# Tuning a Minibinder Against a Bacterial DUF7674 Protein

The target is a bacterial DUF7674 domain-containing protein, and the starting design is a helical minibinder of 64 residues. All structures and binding outcomes here come from computation rather than measurement.

Target sequence: MGRDRIIIKDQFIDQLVAVCPSFGASWQRFKMEWIGNPVLSEDDGDGTLPHYLLLSDLANHLIGLLERGETESFPAIFGVVEDWVVHGEHYVSEAAIVGLLEDLTAPHRYTTSHPSRFIPWLGPESIKWWSEVIDFWKRLDSGNFRPLAID

Starting design: SQESRQEIIAKLIRLLALAEAGAPDEELEAVIEEIEEIAAADGGISLRGVREIIDMTLEQAANN

The two are predicted to dock like this:
């Protein structure tokens, strides 16, 4: 099945904030910090922003929600993440996997929980890539948290 | 952290200035290493994100 609609990098963060309004302030501060920054190209709009830094902030935000038990919106949020993986242009799909999911697998970001707590909300393609990221960490690190990843 | 982000931005500005001035690759790489070390020590800043910005900064310098 081919893609009917392509999610582009100018739009994908707004799509997420629509179902995760608590991240909205972080997105606005990020835009204020980076739009017009002289170290970036002069291109206008959201497409020239360092989205991987923003996705690191999103990972921390979602972990915070998880650890406070504020998971009411997680089905919608991870539905959007699944849409990024499946229907995103190359940049968006890659950012979903190695920008967001990879950061969610990082145990040092957690205080009272661990990465496996996110697994129940991942869509089918997201869980497939989650497993690939865990296997990647296993190959690079001799087993720090691999036993926790697939329960 | 906010402090780490501000420090990274300051070093990106320095990287841009050195690259625009035609500084030797060794000088550029030293600043790049400093940026990456800040991100690695912070723990809440993506190294992939830092690499993305460094690449954007070097492309900006090349376009001038």
């Amino acid at each position: 099945m081919g893609r009917d609609r392509i999610i582009i990098k100018d739009q994908f963060i707004d799509q997420l904030v629509a179902v995760c309004p608590s991240f909205g302030a972080s997105w606005q501060r990020f835009k204020m910090e980076w739009i017009g920054n002289p170290v970036l190209s002069e291109d206008d709009g959201d497409g020239t922003l360092p989205h991987y830094l923003l996705l690191s902030d999103l990972a921390n935000h979602l972990i915070g929600l998880l650890e406070r038990g504020e998971t009411e919106s997680f089905p919608a949020i991870f539905g959007v993440v699944e849409d990024w993986v499946v229907h995103g242009e190359h940049y968006v799909s890659e950012a979903a996997i190695v920008g967001l999911l990879e950061d969610l697998t990082a145990p040092h970001r957690y205080t009272t929980s661990h990465p496996s707590r996110f697994i129940p909300w991942l869509g089918p393609e997201s869980i497939k890539w989650w497993s690939e990221v865990i296997d990647f960490w296993k190959r690079l690190d001799s087993g720090n948290f691999r036993p926790l990843a697939i329960d | 952290s906010q402090e780490s982000r501000q420090e990274i931005i300051a070093k990106l500005i320095r990287l841009l200035a050195l690259a625009e001035a035609g500084a030797p690759d060794e000088e550029l790489e030293a600043v790049i290493e400093e940026i990456e070390e800040i991100a690695a020590a912070d723990g809440g800043i993506s190294l992939r994100g830092v690499r993305e910005i460094i690449d954007m900064t070097l492309e900006q310098a090349a376009n001038n």

On the binder's first helix, Arg5 forms salt bridges with target Glu33 and Asp57, Ile9 rests against target Glu33 and Trp34, and Leu12 and Leu16 meet target Val39. In a binder loop, Gly43 and Gly44 make backbone hydrogen bonds to target His108 and Ser56. The binder's third helix runs from Arg48, beside target Glu102, to Gln60, beside target Leu40 and Ser41.

Each round makes substitutions in the best design so far, called the parent.

## Round 1: L16R

With L16R, binding is likely to be poorer. Binder Leu16 lies against target Val39, whereas the arginine variant cannot be placed reliably on the target. A long, charged side chain is probably a poor partner for that nonpolar valine, and leucine stays.

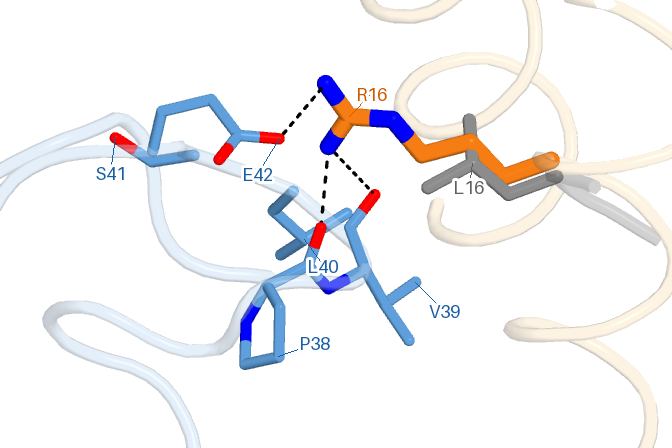
L16R beside target Pro38, Val39 and Leu40, with the old side chain gray, the new one orange and target residues blue. The close-ups each come from a single predicted structure, whose polar contacts are dashed; the text follows the consensus of the predictions, so the two can differ.

## Round 2: R48Q

The predicted effect of R48Q is strongly unfavorable. Binder Arg48 stretches across target Tyr52 and Val98 and forms a salt bridge with Glu102. Glutamine has neither that reach nor that charge, which may be why no dependable pose emerges. Arginine is kept.

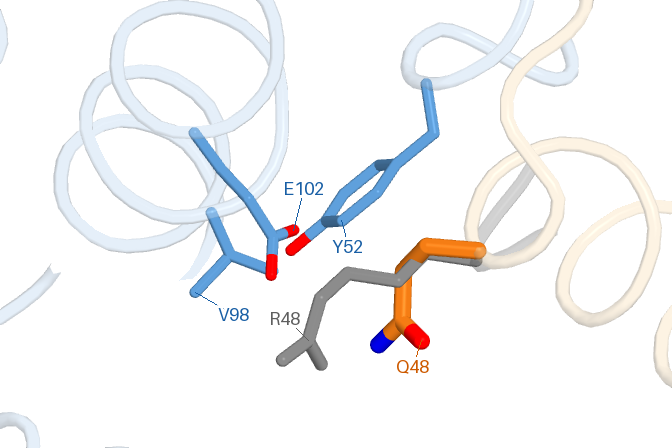
R48Q with target Tyr52, Val98 and Glu102.

## Round 3: E52D

Computed against the parent, E52D comes out about level. On the third helix, binder Glu52 sits against target Pro50 and Tyr52, hydrogen bonding to Tyr91 and to the backbone of His51 and Tyr52. The shorter aspartate only grazes these residues, so the contacts do not explain why it is tolerated. The parent stands.

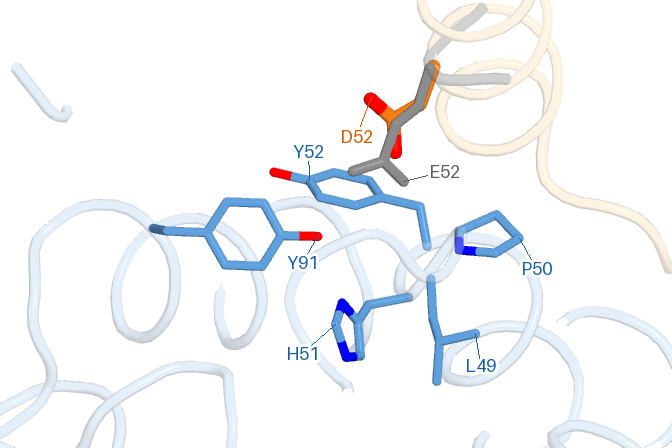
E52D with target Pro50, His51, Tyr52 and Tyr91.

## Round 4: I53V

Predicted binding improves greatly after I53V. Both side chains nestle against target Trp34, Pro50 and Leu53, but valine is one carbon smaller, and binder Leu12 now reaches target Trp34 too. The trim may let the first and third helices settle more comfortably onto this hydrophobic patch. This variant becomes the parent.

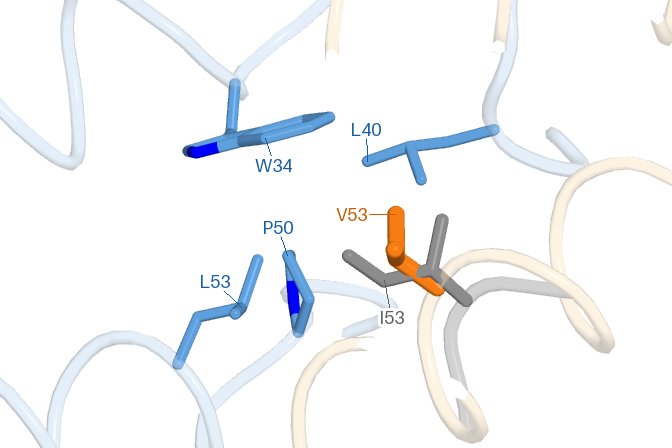
I53V among target Trp34, Leu40, Pro50 and Leu53.

## Round 5: G43D

If G43D is made, weaker binding is expected. Binder Gly43 makes a backbone hydrogen bond to target His108, while aspartate leans on His108 and shifts the bond to Arg109. Binder Gly44 also loses a bond to target Asn60, and binder Val53 loses its packing with target Leu53. The loop may need glycine's flexibility, and Gly43 remains.

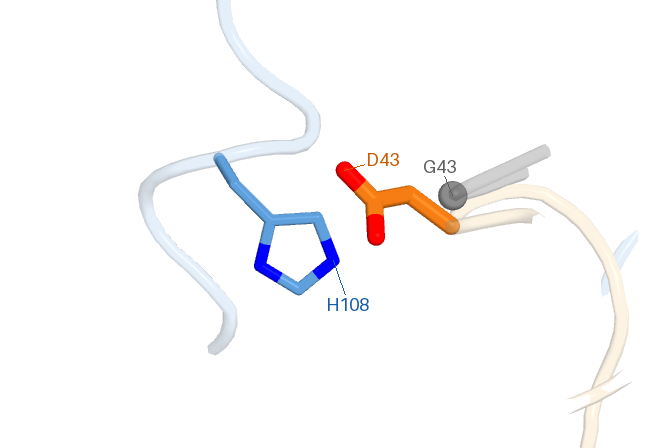
G43D next to target His108.

## Round 6: R5Y and R48K

The modelled effect of R5Y with R48K is unfavorable. Binder Tyr5 touches target Leu53 but gives up the salt bridges to Glu33 and Asp57. Binder Lys48 still lies along target Tyr52 and Val98 but no longer pairs with Glu102. Lost charge pairing is a plausible cause, though the two effects cannot be separated. Both arginines stay.

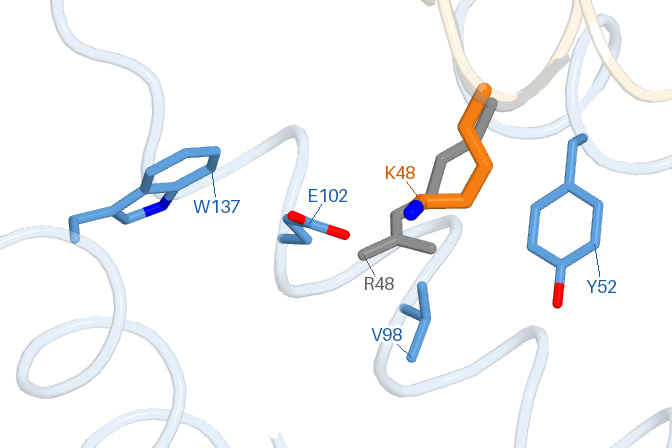
R48K with target Tyr52, Val98, Glu102 and Trp137.

## Round 7: E59A

Compared with the parent, E59A leaves computed binding essentially flat. Position 59 is on the binder's third helix, but neither glutamate nor alanine makes lasting contact with the target, so there is probably little to gain or lose. The substitution is not adopted.

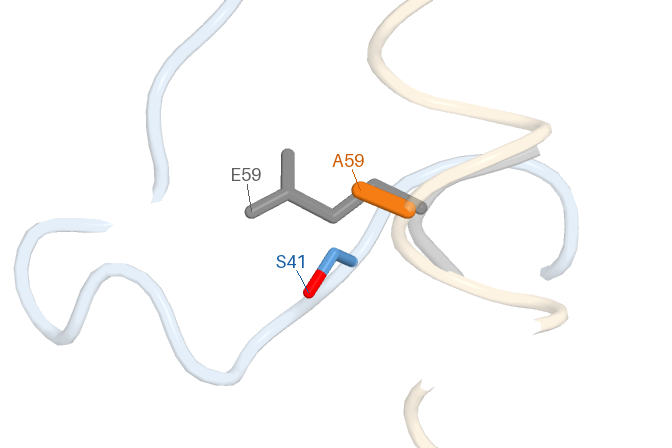
E59A near target Ser41.

## Round 8: S46F and E59F

Predicted binding deteriorates sharply after S46F and E59F. In the binder loop, Ser46 makes a backbone hydrogen bond to target Ser56. Phenylalanine loses it and presses against target Asp103, an unpromising partner for a greasy ring. Binder Phe59 finds no stable contact, so the loop change is the likelier cause, although it is not isolated. Both are dropped.

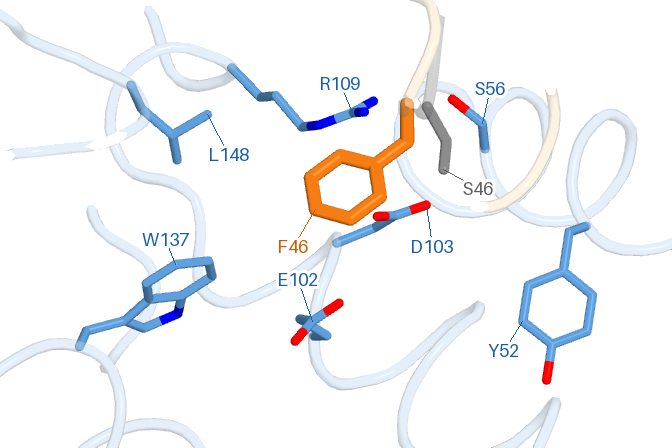
S46F with target Ser56, Asp103, Arg109 and their neighbours.

## Round 9: P24S

With P24S, binding is likely to be comparable. This binder loop position lies away from the interface, and neither the rigid proline nor the more flexible serine engages the target. The parent is unchanged.

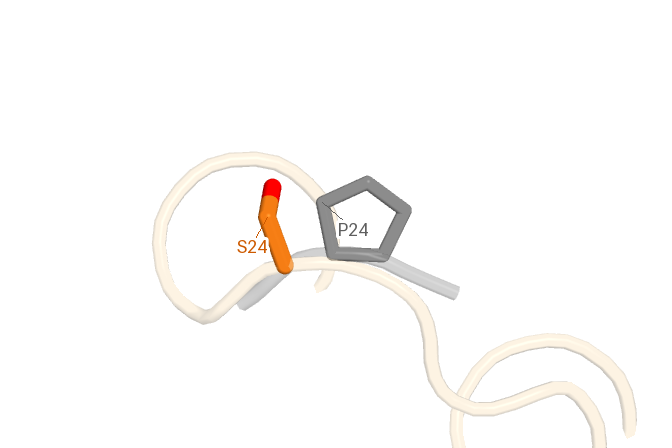
P24S, with no target residue close enough to draw.

## Round 10: G44S and S46T

Together, G44S and S46T have an unfavorable predicted effect. Binder Ser44 keeps glycine's backbone bond to target Ser56 but loses the one to Asn60, and binder Thr46 only brushes the Ser56 to which serine was bonded. A hydrogen bond appears between binder Gln6 and target Glu33, apparently without compensating. Extra bulk may unseat the loop, and neither substitution is kept.

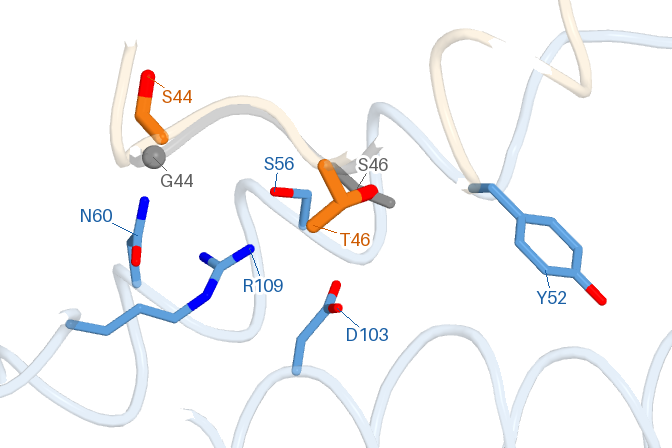
G44S and S46T with target Ser56, Asn60, Asp103 and Arg109.

## Round 11: I45N and G49I

Computed against the parent, I45N with G49I is strongly negative for binding. Binder Ile45 lightly touches target Leu53, Ser56 and Arg109, and binder Gly49 skims target Tyr52 and Leu53. The variant has no trustworthy pose. Isoleucine might crowd the third helix off the target, or asparagine might unsettle the loop by replacing a nonpolar side chain. The pair is discarded.

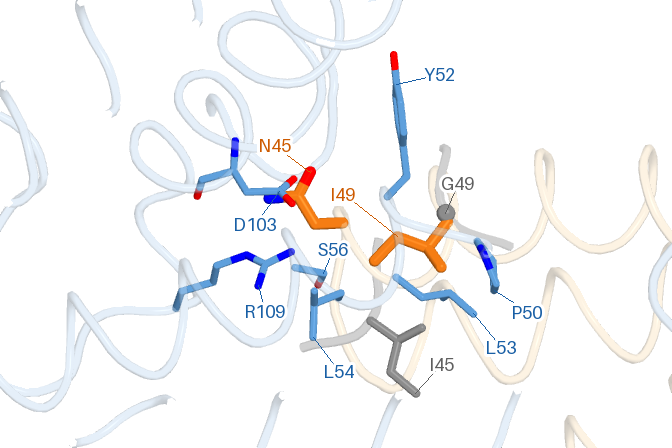
I45N and G49I laid onto the parent's pose, near target Tyr52, Leu53 and Ser56.

## Round 12: L16I

Modelled binding declines after L16I. Binder Leu16 rests on target Val39, but isoleucine makes only glancing contact with Pro38 and Val39. The two side chains are equal in size and both nonpolar, so the difference probably lies in where they branch. Leucine is retained.

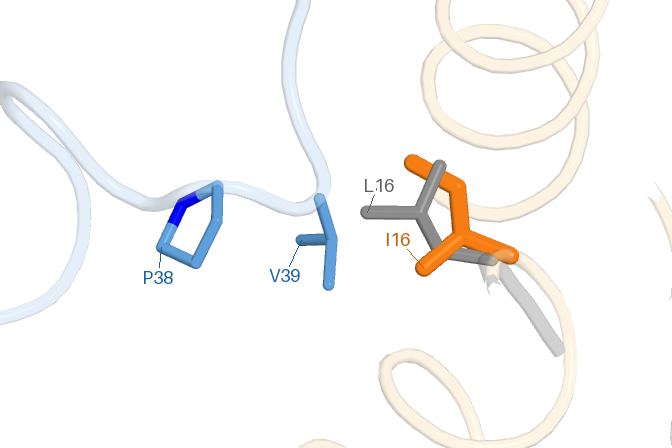
L16I beside target Pro38 and Val39.

## Round 13: M56I

If M56I is made, binding is expected to be much poorer. In the parent, Met56 extends from the third helix to target Leu40, Thr48, Leu49 and Pro50. Isoleucine holds only Leu40, although binder Leu16 gains contact with target Pro38. Methionine's long, flexible chain seems necessary to fill this site, and it stays.

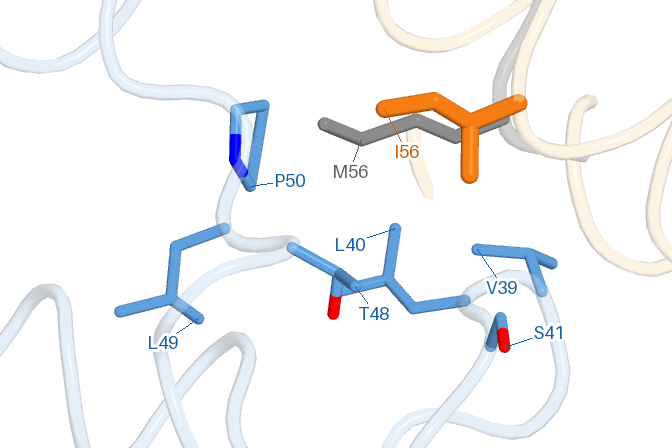
M56I with target Leu40, Thr48, Leu49 and Pro50.

## Round 14: I45M

The prediction for I45M is unfavorable. At this binder loop position, both residues only graze target Leu53, Ser56 and Arg109, so the contacts leave the result unexplained. Isoleucine may help shape the binder's own loop, and it is kept.

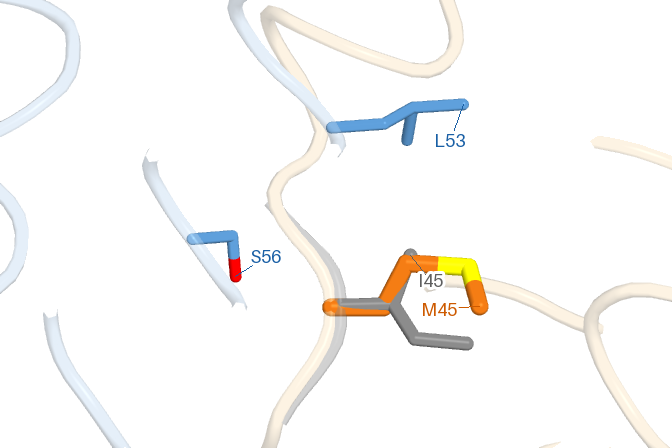
I45M near target Leu53 and Ser56.

## Round 15: I13L and Q60K

Set against the parent, I13L with Q60K is positive for computed binding. On the first helix, Ile13 hardly reaches target Val39, while Leu13 settles against both Pro38 and Val39. On the third, Gln60 lies along target Val39, Leu40 and Ser41, while Lys60 contacts Pro38 and Leu40 and hydrogen bonds to the Pro38 backbone.

Binder Leu16 and Thr57 lose their packing with target Val39, so the hold on this target loop is rearranged. Nonpolar contact with its side chains and a hydrogen bond to its backbone plausibly suit it, but neither substitution can be credited alone. Both enter the parent.

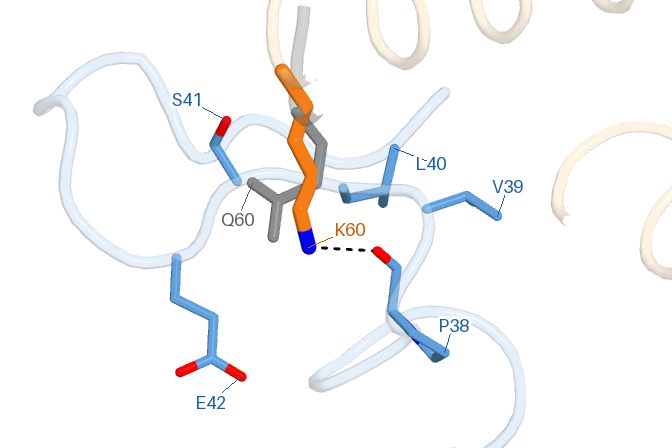
Q60K beside target Pro38, Val39, Leu40 and Ser41.

## Round 16: E52Q

Predicted binding improves after E52Q. Binder Gln52 preserves glutamate's packing with target Pro50 and Tyr52, along with its hydrogen bonds to Tyr91 and the His51 and Tyr52 backbone. With the contacts unchanged, the gain may arise because a neutral amide is easier to remove from water than a charged carboxylate. Gln52 is carried forward.

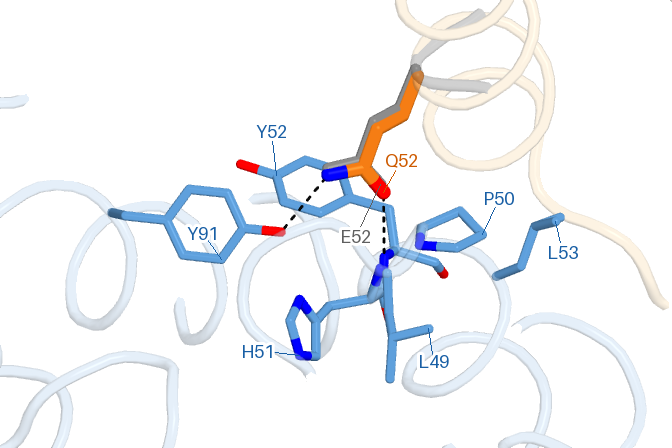
E52Q among target Pro50, His51, Tyr52 and Tyr91.

## Round 17: S46P

With S46P, binding is likely to be weaker. Binder Pro46 lies against target Leu53 and Ser56 but loses serine's backbone bond to Ser56. The bonds from binder Gly43 and Gly44 to target His108, Ser56 and Asn60 vanish too. Proline is rigid and lacks a backbone NH, which probably disrupts the loop's fit. Serine stays.

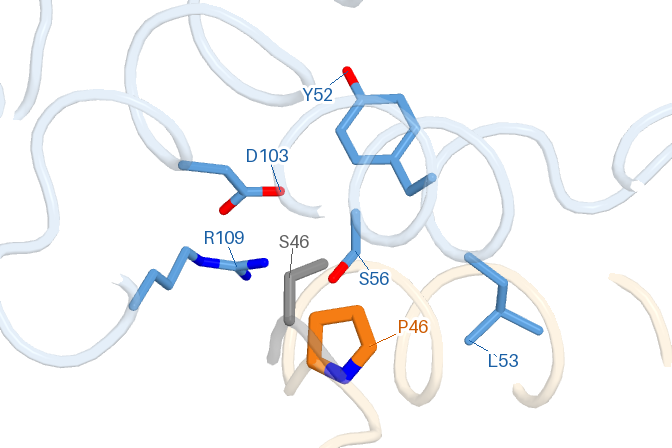
S46P with target Tyr52, Leu53 and Ser56.

## Round 18: Q52R

The predicted effect of Q52R is strongly unfavorable. Arginine loses glutamine's packing and hydrogen bonds, merely brushing target Tyr91, and binder Met56 comes away from target Thr48 and Leu49. It is probably too long for a site that accepts aspartate, glutamate and glutamine. The parent stands.

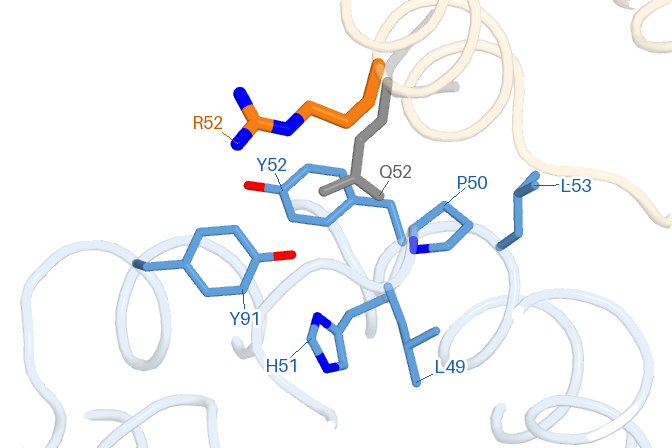
Q52R with target Leu49, Pro50, His51, Tyr52 and Tyr91.

## The final design

The best design carries I13L, E52Q, I53V and Q60K. Its predicted binding is far better than the starting design's, and its interface is modelled with confidence.

Final sequence: SQESRQEIIAKLLRLLALAEAGAPDEELEAVIEEIEEIAAADGGISLRGVRQVIDMTLEKAANN

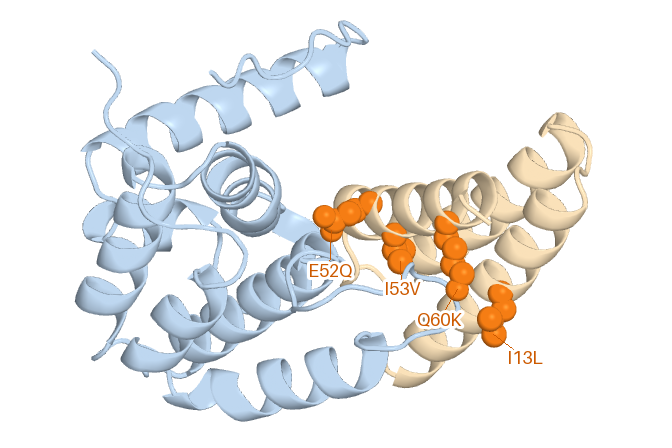
The whole final complex, with the target pale blue, the binder pale orange and the side chains that differ from the start as orange spheres.

## What this target wants

The predictions favor closely fitted nonpolar side chains on the binder's third helix: a compact valine at 53 for target Trp34, Pro50 and Leu53, and a long methionine at 56 reaching from target Leu40 to Pro50. Isoleucine does much worse in the models at either position. Nearby, they favor arginine at 48 to pair with target Glu102, and a neutral glutamine at 52 to bond with target Tyr91 and the backbone of His51 and Tyr52.

Around target Pro38 to Leu40, the favored combination is binder Leu13 with Lys60, keeping Leu16. Binder Ile9 and Leu12 cover target Trp34, and binder Arg5 pairs with target Asp57. The binder loop fares best with Gly43, Gly44, Ile45 and Ser46 intact, its small residues bonding through the backbone.

The predictions argue against adding bulk or proline to that loop, giving up the arginine salt bridges, or placing arginine at 16 or 52. Enlarging binder Gly49 is also suspect, though it is tested only in a pair. Small replacements at 24 and 59, which make no lasting contact, have little predicted effect.